Side-chain replacements in a minibinder against a NadR/Ttd14 AAA domain

A tyrosine on one of the target's helices marked the centre of the binding site, amid aromatic and aliphatic side chains bordered by charged ones. The target was a NadR/Ttd14 AAA domain-containing protein from Bacteroidota, and the binder was a two-helix minibinder of 66 residues.

Target sequence: MVFINYKMPNIRRILITGSPGSGKTTIIRGLRNRGYMVFDEFSRSLIKGFENKNLFLKDPINFSAKLLERRIKQFNDAKKNKKVKNNLVFYDRGIQEISGYLRAIGLENSSWEKKLTDYRYDKVFIAPPWKEIYINDKQRFETYKEAKIYYRFIKASYEIKHELIEIPKIDIESRIDFVESYVL

Starting binder sequence: SREALERRAADYVRRILDLVPEYDRLEARLAEDPGSHEISDAMKEAVDRIDMFYHFWLVTIAALRQ

Co-folded model of the target and the binder:
């Protein structure tokens, strides 16, 4: 039997999305605790951008376009990481959430639309809203209703190019094991 | 209703802007105690809430523009 020459492993991009109040943050934290690399949606500088220079208040569409550019950069940056566990990188939310918003409000930018069709994650997991999580939040049923609307919106945005895997409403360790079972 | 959507959009913006100073205070505290899981977790929770209100704001504005 002849040994095959080593090739650089292909990094696979795994997206975790979901409505707020779905337990997504605890899944992401658990994946990090198991040693996986995760790209966050908001950086320290983006948080400062909400307050500094009033970028969000003065031009929220442009703010959202800049966030989209950041997500695209993070998508491209996956290949720059050679020492990632099991050749997997995880994304906490992604491109299609922001692009779906821009499309829904009628922005006609063929440059963005063409670029967006080139960005496909290898697996997309979606966590549905979980009513019991919302009961323990000061954003009661009103935010749960919005979470359900948001869930359908982001699901539709990702389904254009992806098969979505719904994360079951079970304990956190089992949810993380579920994600690993699909990607390992 | 349109009036209800406008009120919700404004409320989400207010909540985001209230959370940013809280994030800044936590960041300063973490710099003084870099190993604190308590402070690090609180910062992550603040970011998660900003993320929640931003995405709810997005959906609400999209609805208002229909």
């Amino acid at each position: 039997m002849v040994f095959i020459n080593y090739k650089m492993p292909n990094i696979r991009r795994i997206l975790i999305t979901g409505s707020p109040g779905s337990g997504k943050t605890t899944i992401i934290r658990g994946l990090r605790n198991r040693g996986y690399m995760v790209f966050d949606e908001f950086s320290r500088s983006l948080i400062k951008g909400f307050e500094n220079k009033n970028l969000f208040l003065k031009d929220p569409i442009n703010f959202s376009a800049k966030l989209l550019e950041r997500r695209i950069k993070q998508f491209n940056d996956a290949k720059k990481n050679k020492k990632v566990k099991n050749n997997l990188v995880f994304y906490d939310r992604g491109i299609q959430e922001i692009s779906g918003y821009l499309r829904a409000i009628g922005l006609e930018n063929s440059s963005w639309e063409k670029k967006l069709t080139d960005y496909r994650y290898d697996k997309v997991f979606i966590a549905p809203p979980w009513k019991e999580i919302y009961i323990n939040d000061k954003q009661r049923f009103e935010t749960y209703k919005e979470a359900k609307i948001y869930y359908r919106f982001i699901k539709a945005s990702y389904e254009i190019k992806h098969e979505l895997i719904e994360i079951p409403k079970i304990d956190i360790e089992s949810r993380i094991d579920f994600v690993e079972s699909y990607v390992l | 209703s349109r009036e209800a959507l406008e009120r919700r959009a404004a409320d989400y913006v207010r909540r985001i802007l209230d959370l940013v100073p809280e994030y800044d205070r936590l960041e300063a505290r973490l710099a003084e105690d870099p190993g604190s899981h308590e402070i690090s977790d609180a910062m992550k929770e603040a970011v998660d809430r900003i993320d929640m209100f931003y995405h709810f704001w997005l959906v609400t504005i999209a609805a208002l523009r229909q």

All structures were predicted, and every effect reported here rests on a computed score for the interface rather than on a measurement.

1. V59K was far superior to the starting design by the score and became the running best. On the binder's second helix, Val59 had rested against target Tyr150, whereas lysine only grazed target Ala104. The binder shifted, its Arg15 replacing its Arg8 as the salt-bridge partner of target Glu146, and its Arg15 and Leu19 reaching target Phe141. The benefit probably came from removing valine and reseating the binder, more than from lysine itself.

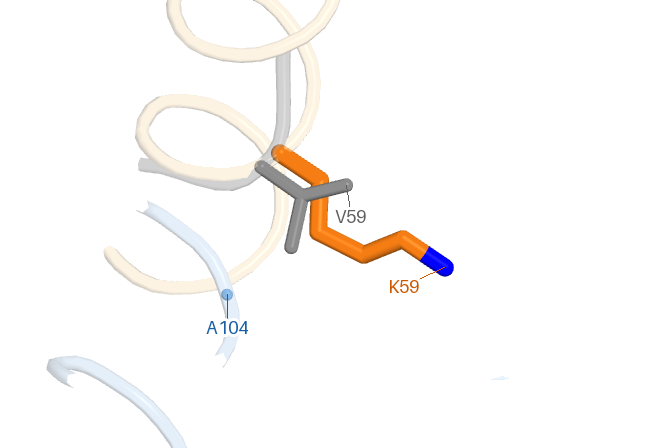
V59K beside target Ala104, with the old binder laid onto the new pose, the old side chain gray, the new one orange and the target blue. The close-ups each come from a single predicted structure, whose polar contacts are dashed; the description keeps to bonds found in a majority of the models.

2. S40R left the score essentially unchanged and was not kept. Neither serine nor arginine made a lasting target contact from this second-helix position.

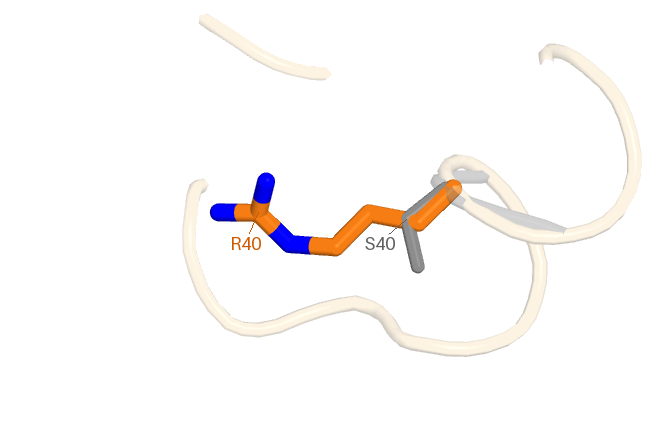
S40R, with no target residue near enough to be drawn.

3. V13E was predicted to be tolerated, and the running best stood. On the first helix, valine had touched target Phe56, while glutamate lay against neighbouring Leu57, apparently an even exchange.

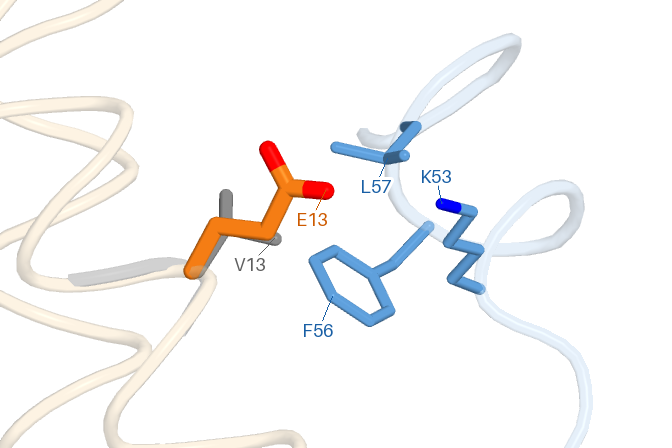
V13E with target Lys53, Phe56 and Leu57.

4. L19W+W57V+L58Y was predicted to destabilize the complex and was dropped. Binder position 19 still met target Phe141, and binder Tyr58 gained a hydrogen bond to target Ser64 while losing Ile105. Binder Val57 could not reach target Phe56, Leu57 and Pro60 as tryptophan had. The cost could not be assigned to any one replacement.

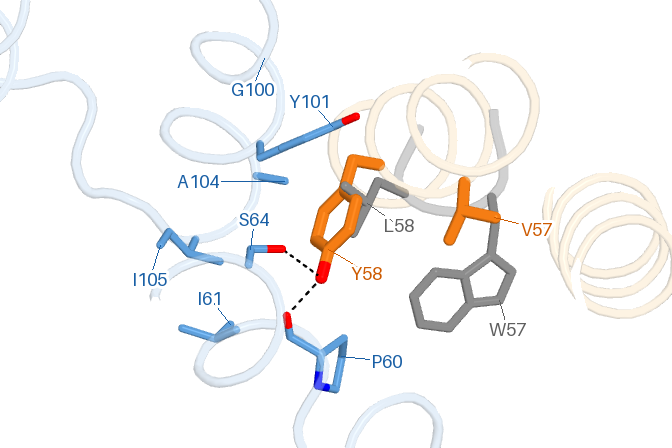
L58Y and W57V with target Pro60, Ser64, Tyr101 and Ile105.

5. With H55F, predicted affinity was about the same, so histidine stayed. Both rings lay against target Tyr101, Tyr150 and Phe153, suggesting that a less polar ring of similar size added little in this aromatic cluster.

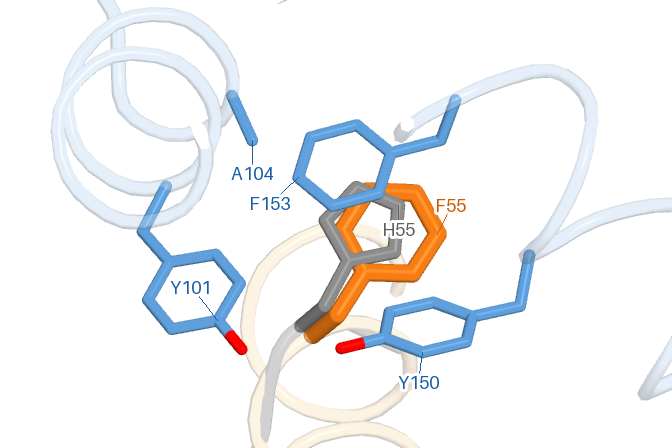
H55F among target Tyr101, Ala104, Tyr150 and Phe153.

6. A62V was expected neither to help nor to hurt and was set aside. Late in the second helix, the bulkier valine met target Ile105 just as alanine had, finding no further partner.

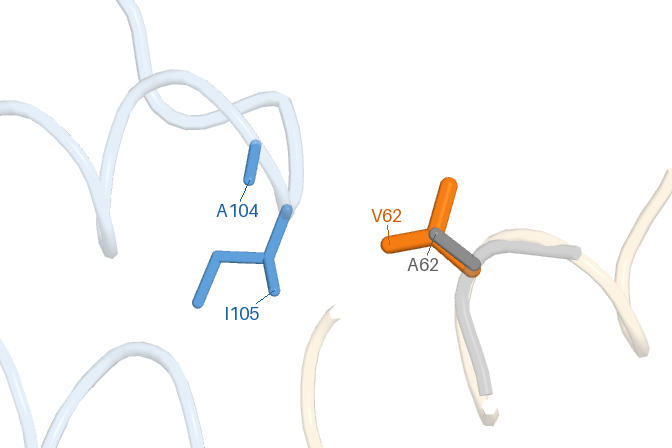
A62V beside target Ala104 and Ile105.

7. D51M was predicted to stabilize the complex and was carried forward. Midway along the second helix, aspartate had formed salt bridges with target Arg71 and Arg93 and a backbone hydrogen bond to target Tyr101. Methionine instead settled against target Leu46, Phe50 and Tyr101. A flexible nonpolar chain seemed to suit this hydrophobic patch better than a carboxylate, which is costly to remove from water even when paired.

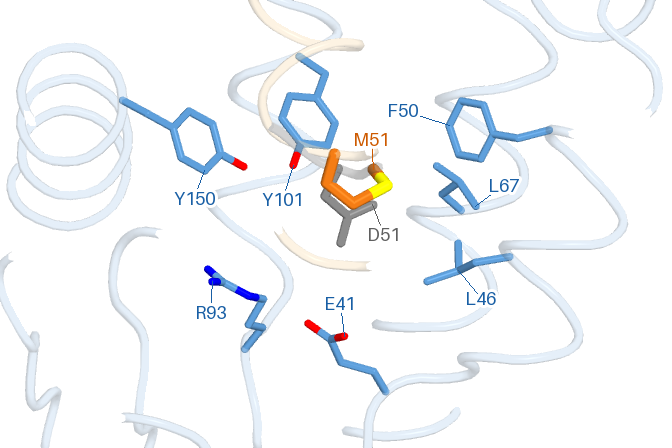
D51M with target Leu46, Phe50, Arg93 and Tyr101.

8. D41E+R49Y+H55W was predicted to be advantageous and became the running best. Binder Glu41 kept the salt bridge to target Arg29 and added a hydrogen bond to Thr26. Binder Arg49 had paired with target Glu142 but lain near the like charge of Arg140; tyrosine instead met target Pro20, Tyr134 and Thr143, hydrogen bonding to Tyr134. Binder Trp55 retained the target's aromatic cluster and extended to Ile149. Each replacement offered a plausible gain, but their shares were unresolved.

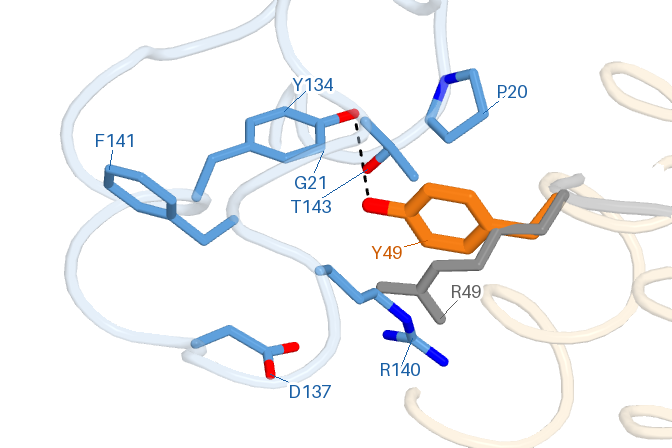
R49Y with target Pro20, Tyr134, Arg140 and Thr143.

9. For E41Q+W55V+L58Q, predicted affinity was lower, and the design was discarded. Binder Gln41 lost the links to target Thr26 and Arg29, and the small binder Val55 no longer reached target Tyr101 or Ile149. Binder Gln58 traded target Ile105 for a hydrogen bond to Ser64. Thinner nonpolar packing and the missing charge pair may both have contributed.

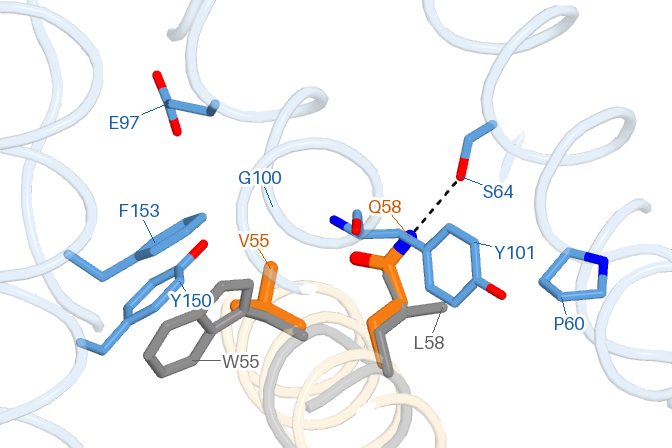
W55V and L58Q with target Ser64, Tyr101, Tyr150 and Phe153.

10. W57S was level with the running best by the score and was not adopted. Tryptophan had covered target Phe56, Leu57 and Pro60, while serine merely brushed Leu57. That packing was apparently dispensable, which cast doubt on its loss as the cause of the decline in design 4.

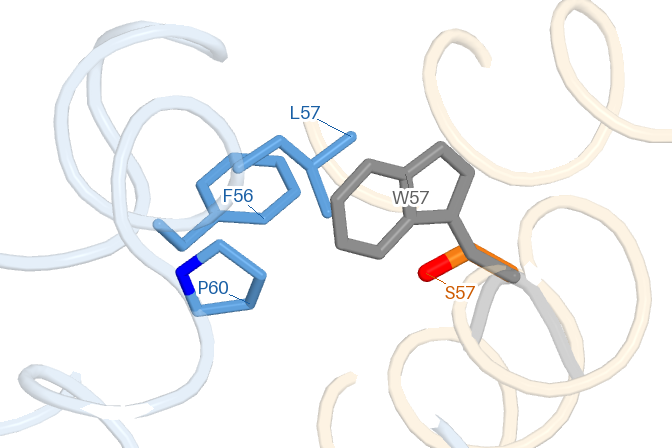
W57S beside target Phe56, Leu57 and Pro60.

11. Y49Q was predicted to be tolerated, though tyrosine was retained. Glutamine kept contact with target Pro20 but gave up Tyr134 and Thr143. The hydrogen bond to target Tyr134 therefore seemed unnecessary for the gain in design 8.

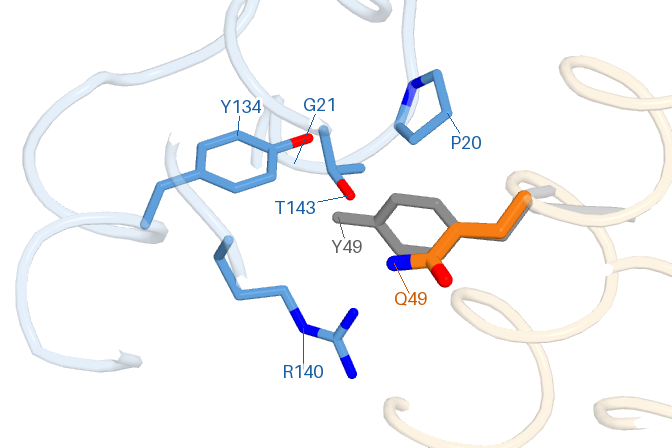
Y49Q with target Pro20, Tyr134 and Thr143.

12. R15F+Y23D+E27Q was predicted to be severely damaging and was rejected. All three first-helix positions lost their hold on the target. The salt bridges from binder Arg15 to target Glu146 and from binder Glu27 to target Arg44 disappeared, as did the packing of binder Tyr23 against target Ser43, Arg44 and Ile47. Together, these contacts probably anchored the helix.

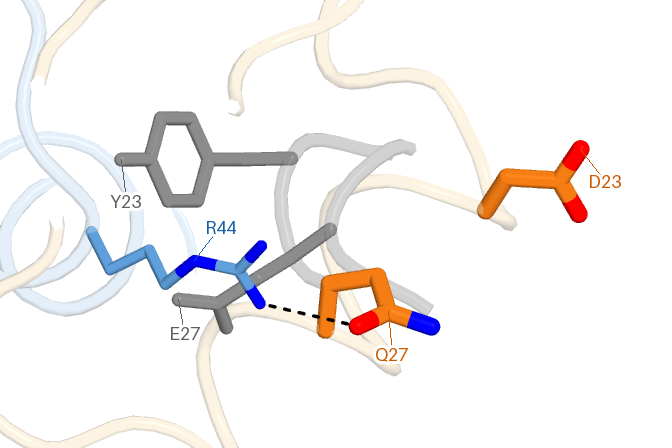
Y23D and E27Q near target Arg44, with the old binder laid onto the new pose.

13. D24E+H37Y+K59E made little difference to predicted affinity and was not carried forward. Binder Glu24 lost the salt bridge to target Arg44 and remained near the like-charged Glu51. Binder Tyr37 lay against target Arg29 as histidine had, and binder Glu59 rested on target Ala104.

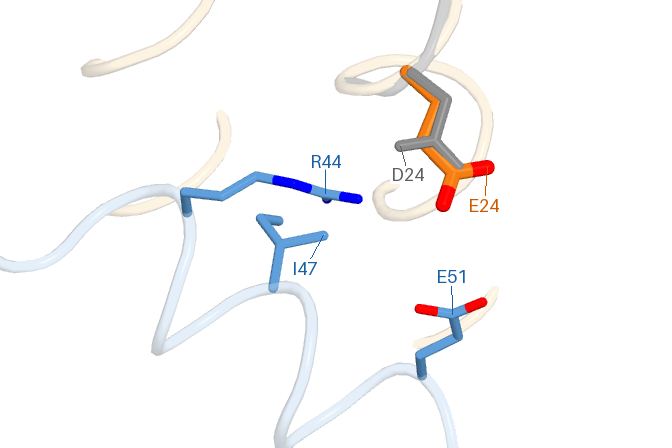
D24E with target Arg44, Ile47 and Glu51.

14. K59E alone was neutral by the score, and lysine stayed. Glutamate sat against target Ala104, which lysine had scarcely reached. Tolerance of this charge reversal supported the inference that design 1 owed its gain to losing valine rather than acquiring a positive charge.

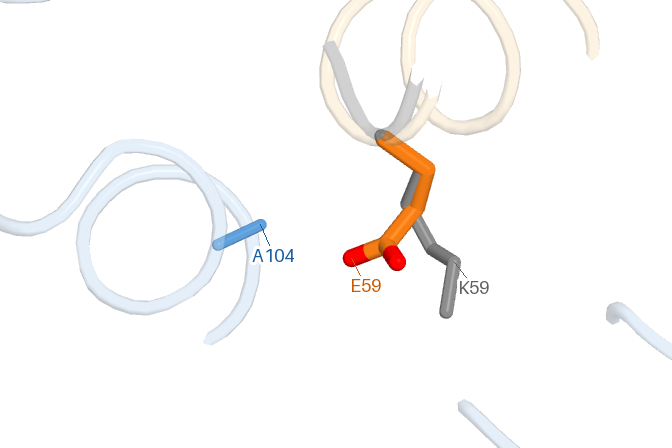
K59E beside target Ala104.

15. R15I+E27D+L58Y was inferior by the score, leaving the running best in place. Binder Ile15 lost the salt bridge to target Glu146, from which binder Tyr12 also withdrew, while binder Asp27 still paired with target Arg44. Binder Tyr58 added hydrogen bonds to target Ser64 and the Pro60 backbone. Either the release of target Glu146 or the larger, more polar residue at binder position 58 could have been responsible.

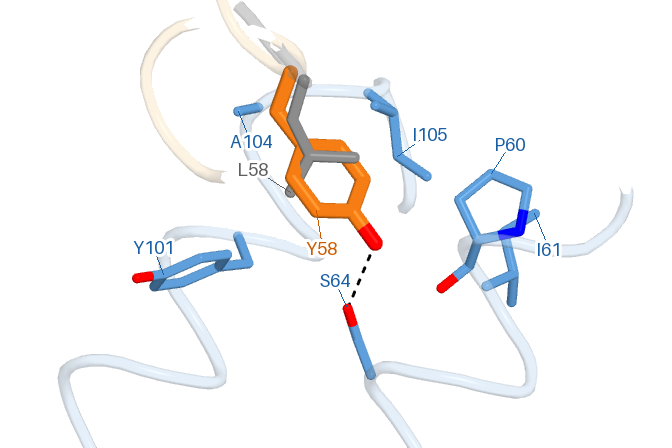
L58Y with target Pro60, Ser64, Tyr101 and Ile105.

16. Y23P+E41D+F56W was expected to hurt greatly and was not kept. Binder Pro23 gave up target Ser43, Arg44 and Ile47 for a glancing contact with Glu51. Binder Asp41 kept its salt bridge to target Arg29 but lost Thr26, and binder Trp56 added a hydrogen bond to the backbone of target Glu146. Proline was the likeliest cause, since it removed the aromatic ring and tends to disrupt helices, but it was not tested alone.

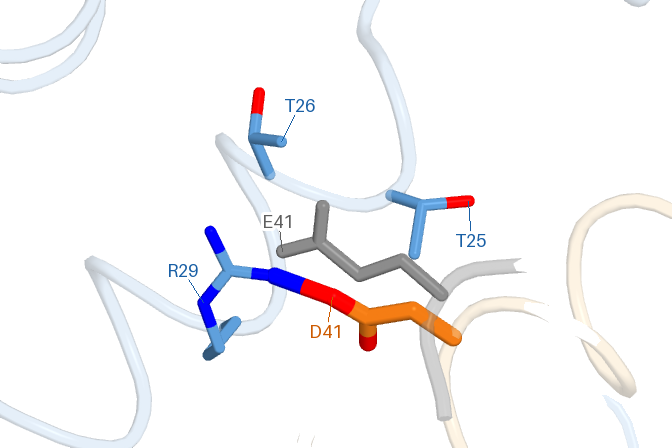
E41D with target Thr25, Thr26 and Arg29.

17. R25D+E41D+Y54F was predicted to be tolerated, without displacing the running best. Binder position 25 had no lasting target contact before or after, and binder Asp41 again paired with target Arg29, making it an unlikely cause of the preceding decline. Binder Phe54 still met target Phe50, Phe56, Phe63 and Tyr101 but lacked tyrosine's hydrogen bonds to target Pro60 and Ser64. The ring appeared to matter more than its hydroxyl.

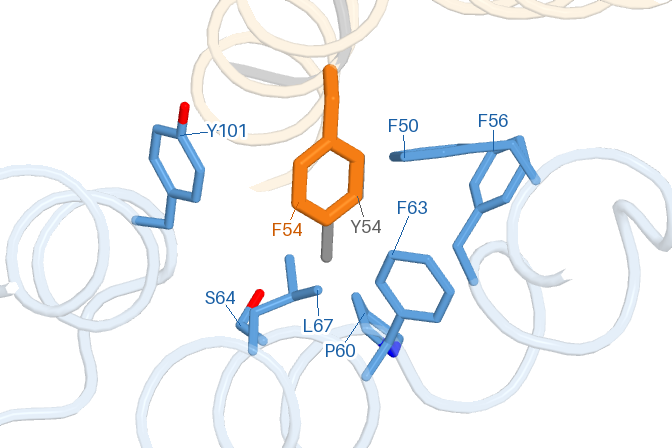
Y54F among target Phe50, Phe56, Pro60, Phe63, Ser64 and Tyr101.

The best overall was design 8, which carried D41E+R49Y+D51M+H55W+V59K. It was far superior to the start by the score, and its interface was predicted with confidence.

Final binder sequence: SREALERRAADYVRRILDLVPEYDRLEARLAEDPGSHEISEAMKEAVDYIMMFYWFWLKTIAALRQ

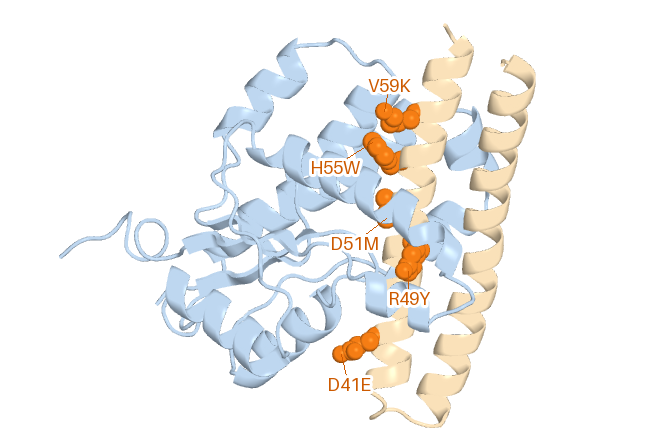
The final complex, with the target pale blue, the binder pale orange and side chains that differ from the start shown as orange spheres.

Against this target, the predictions favored a nonpolar core on the binder's second helix: methionine rather than aspartate at 51 against target Phe50 and Tyr101, aromatic rings at 54 and 55 among the target's own rings, and leucine at 58 against target Tyr101 and Ile105. Around that core, they favored binder Tyr23 against target Ile47, together with complementary charges: binder Arg15 facing target Glu146, and acidic binder residues at 27 and 41 facing target Arg44 and Arg29, respectively. Support for these outer positions and for binder Leu58 came only from combined replacements.

Binder position 59 accepted a long polar side chain of either charge, both preferable to valine, while positions 13, 40, 49, 57 and 62 tolerated the single replacements tried. The predictions disfavored designs that removed binder Tyr23 or Arg15, shrank position 55 to valine, or put tyrosine or glutamine at 58, even when a new hydrogen bond to target Ser64 appeared in return.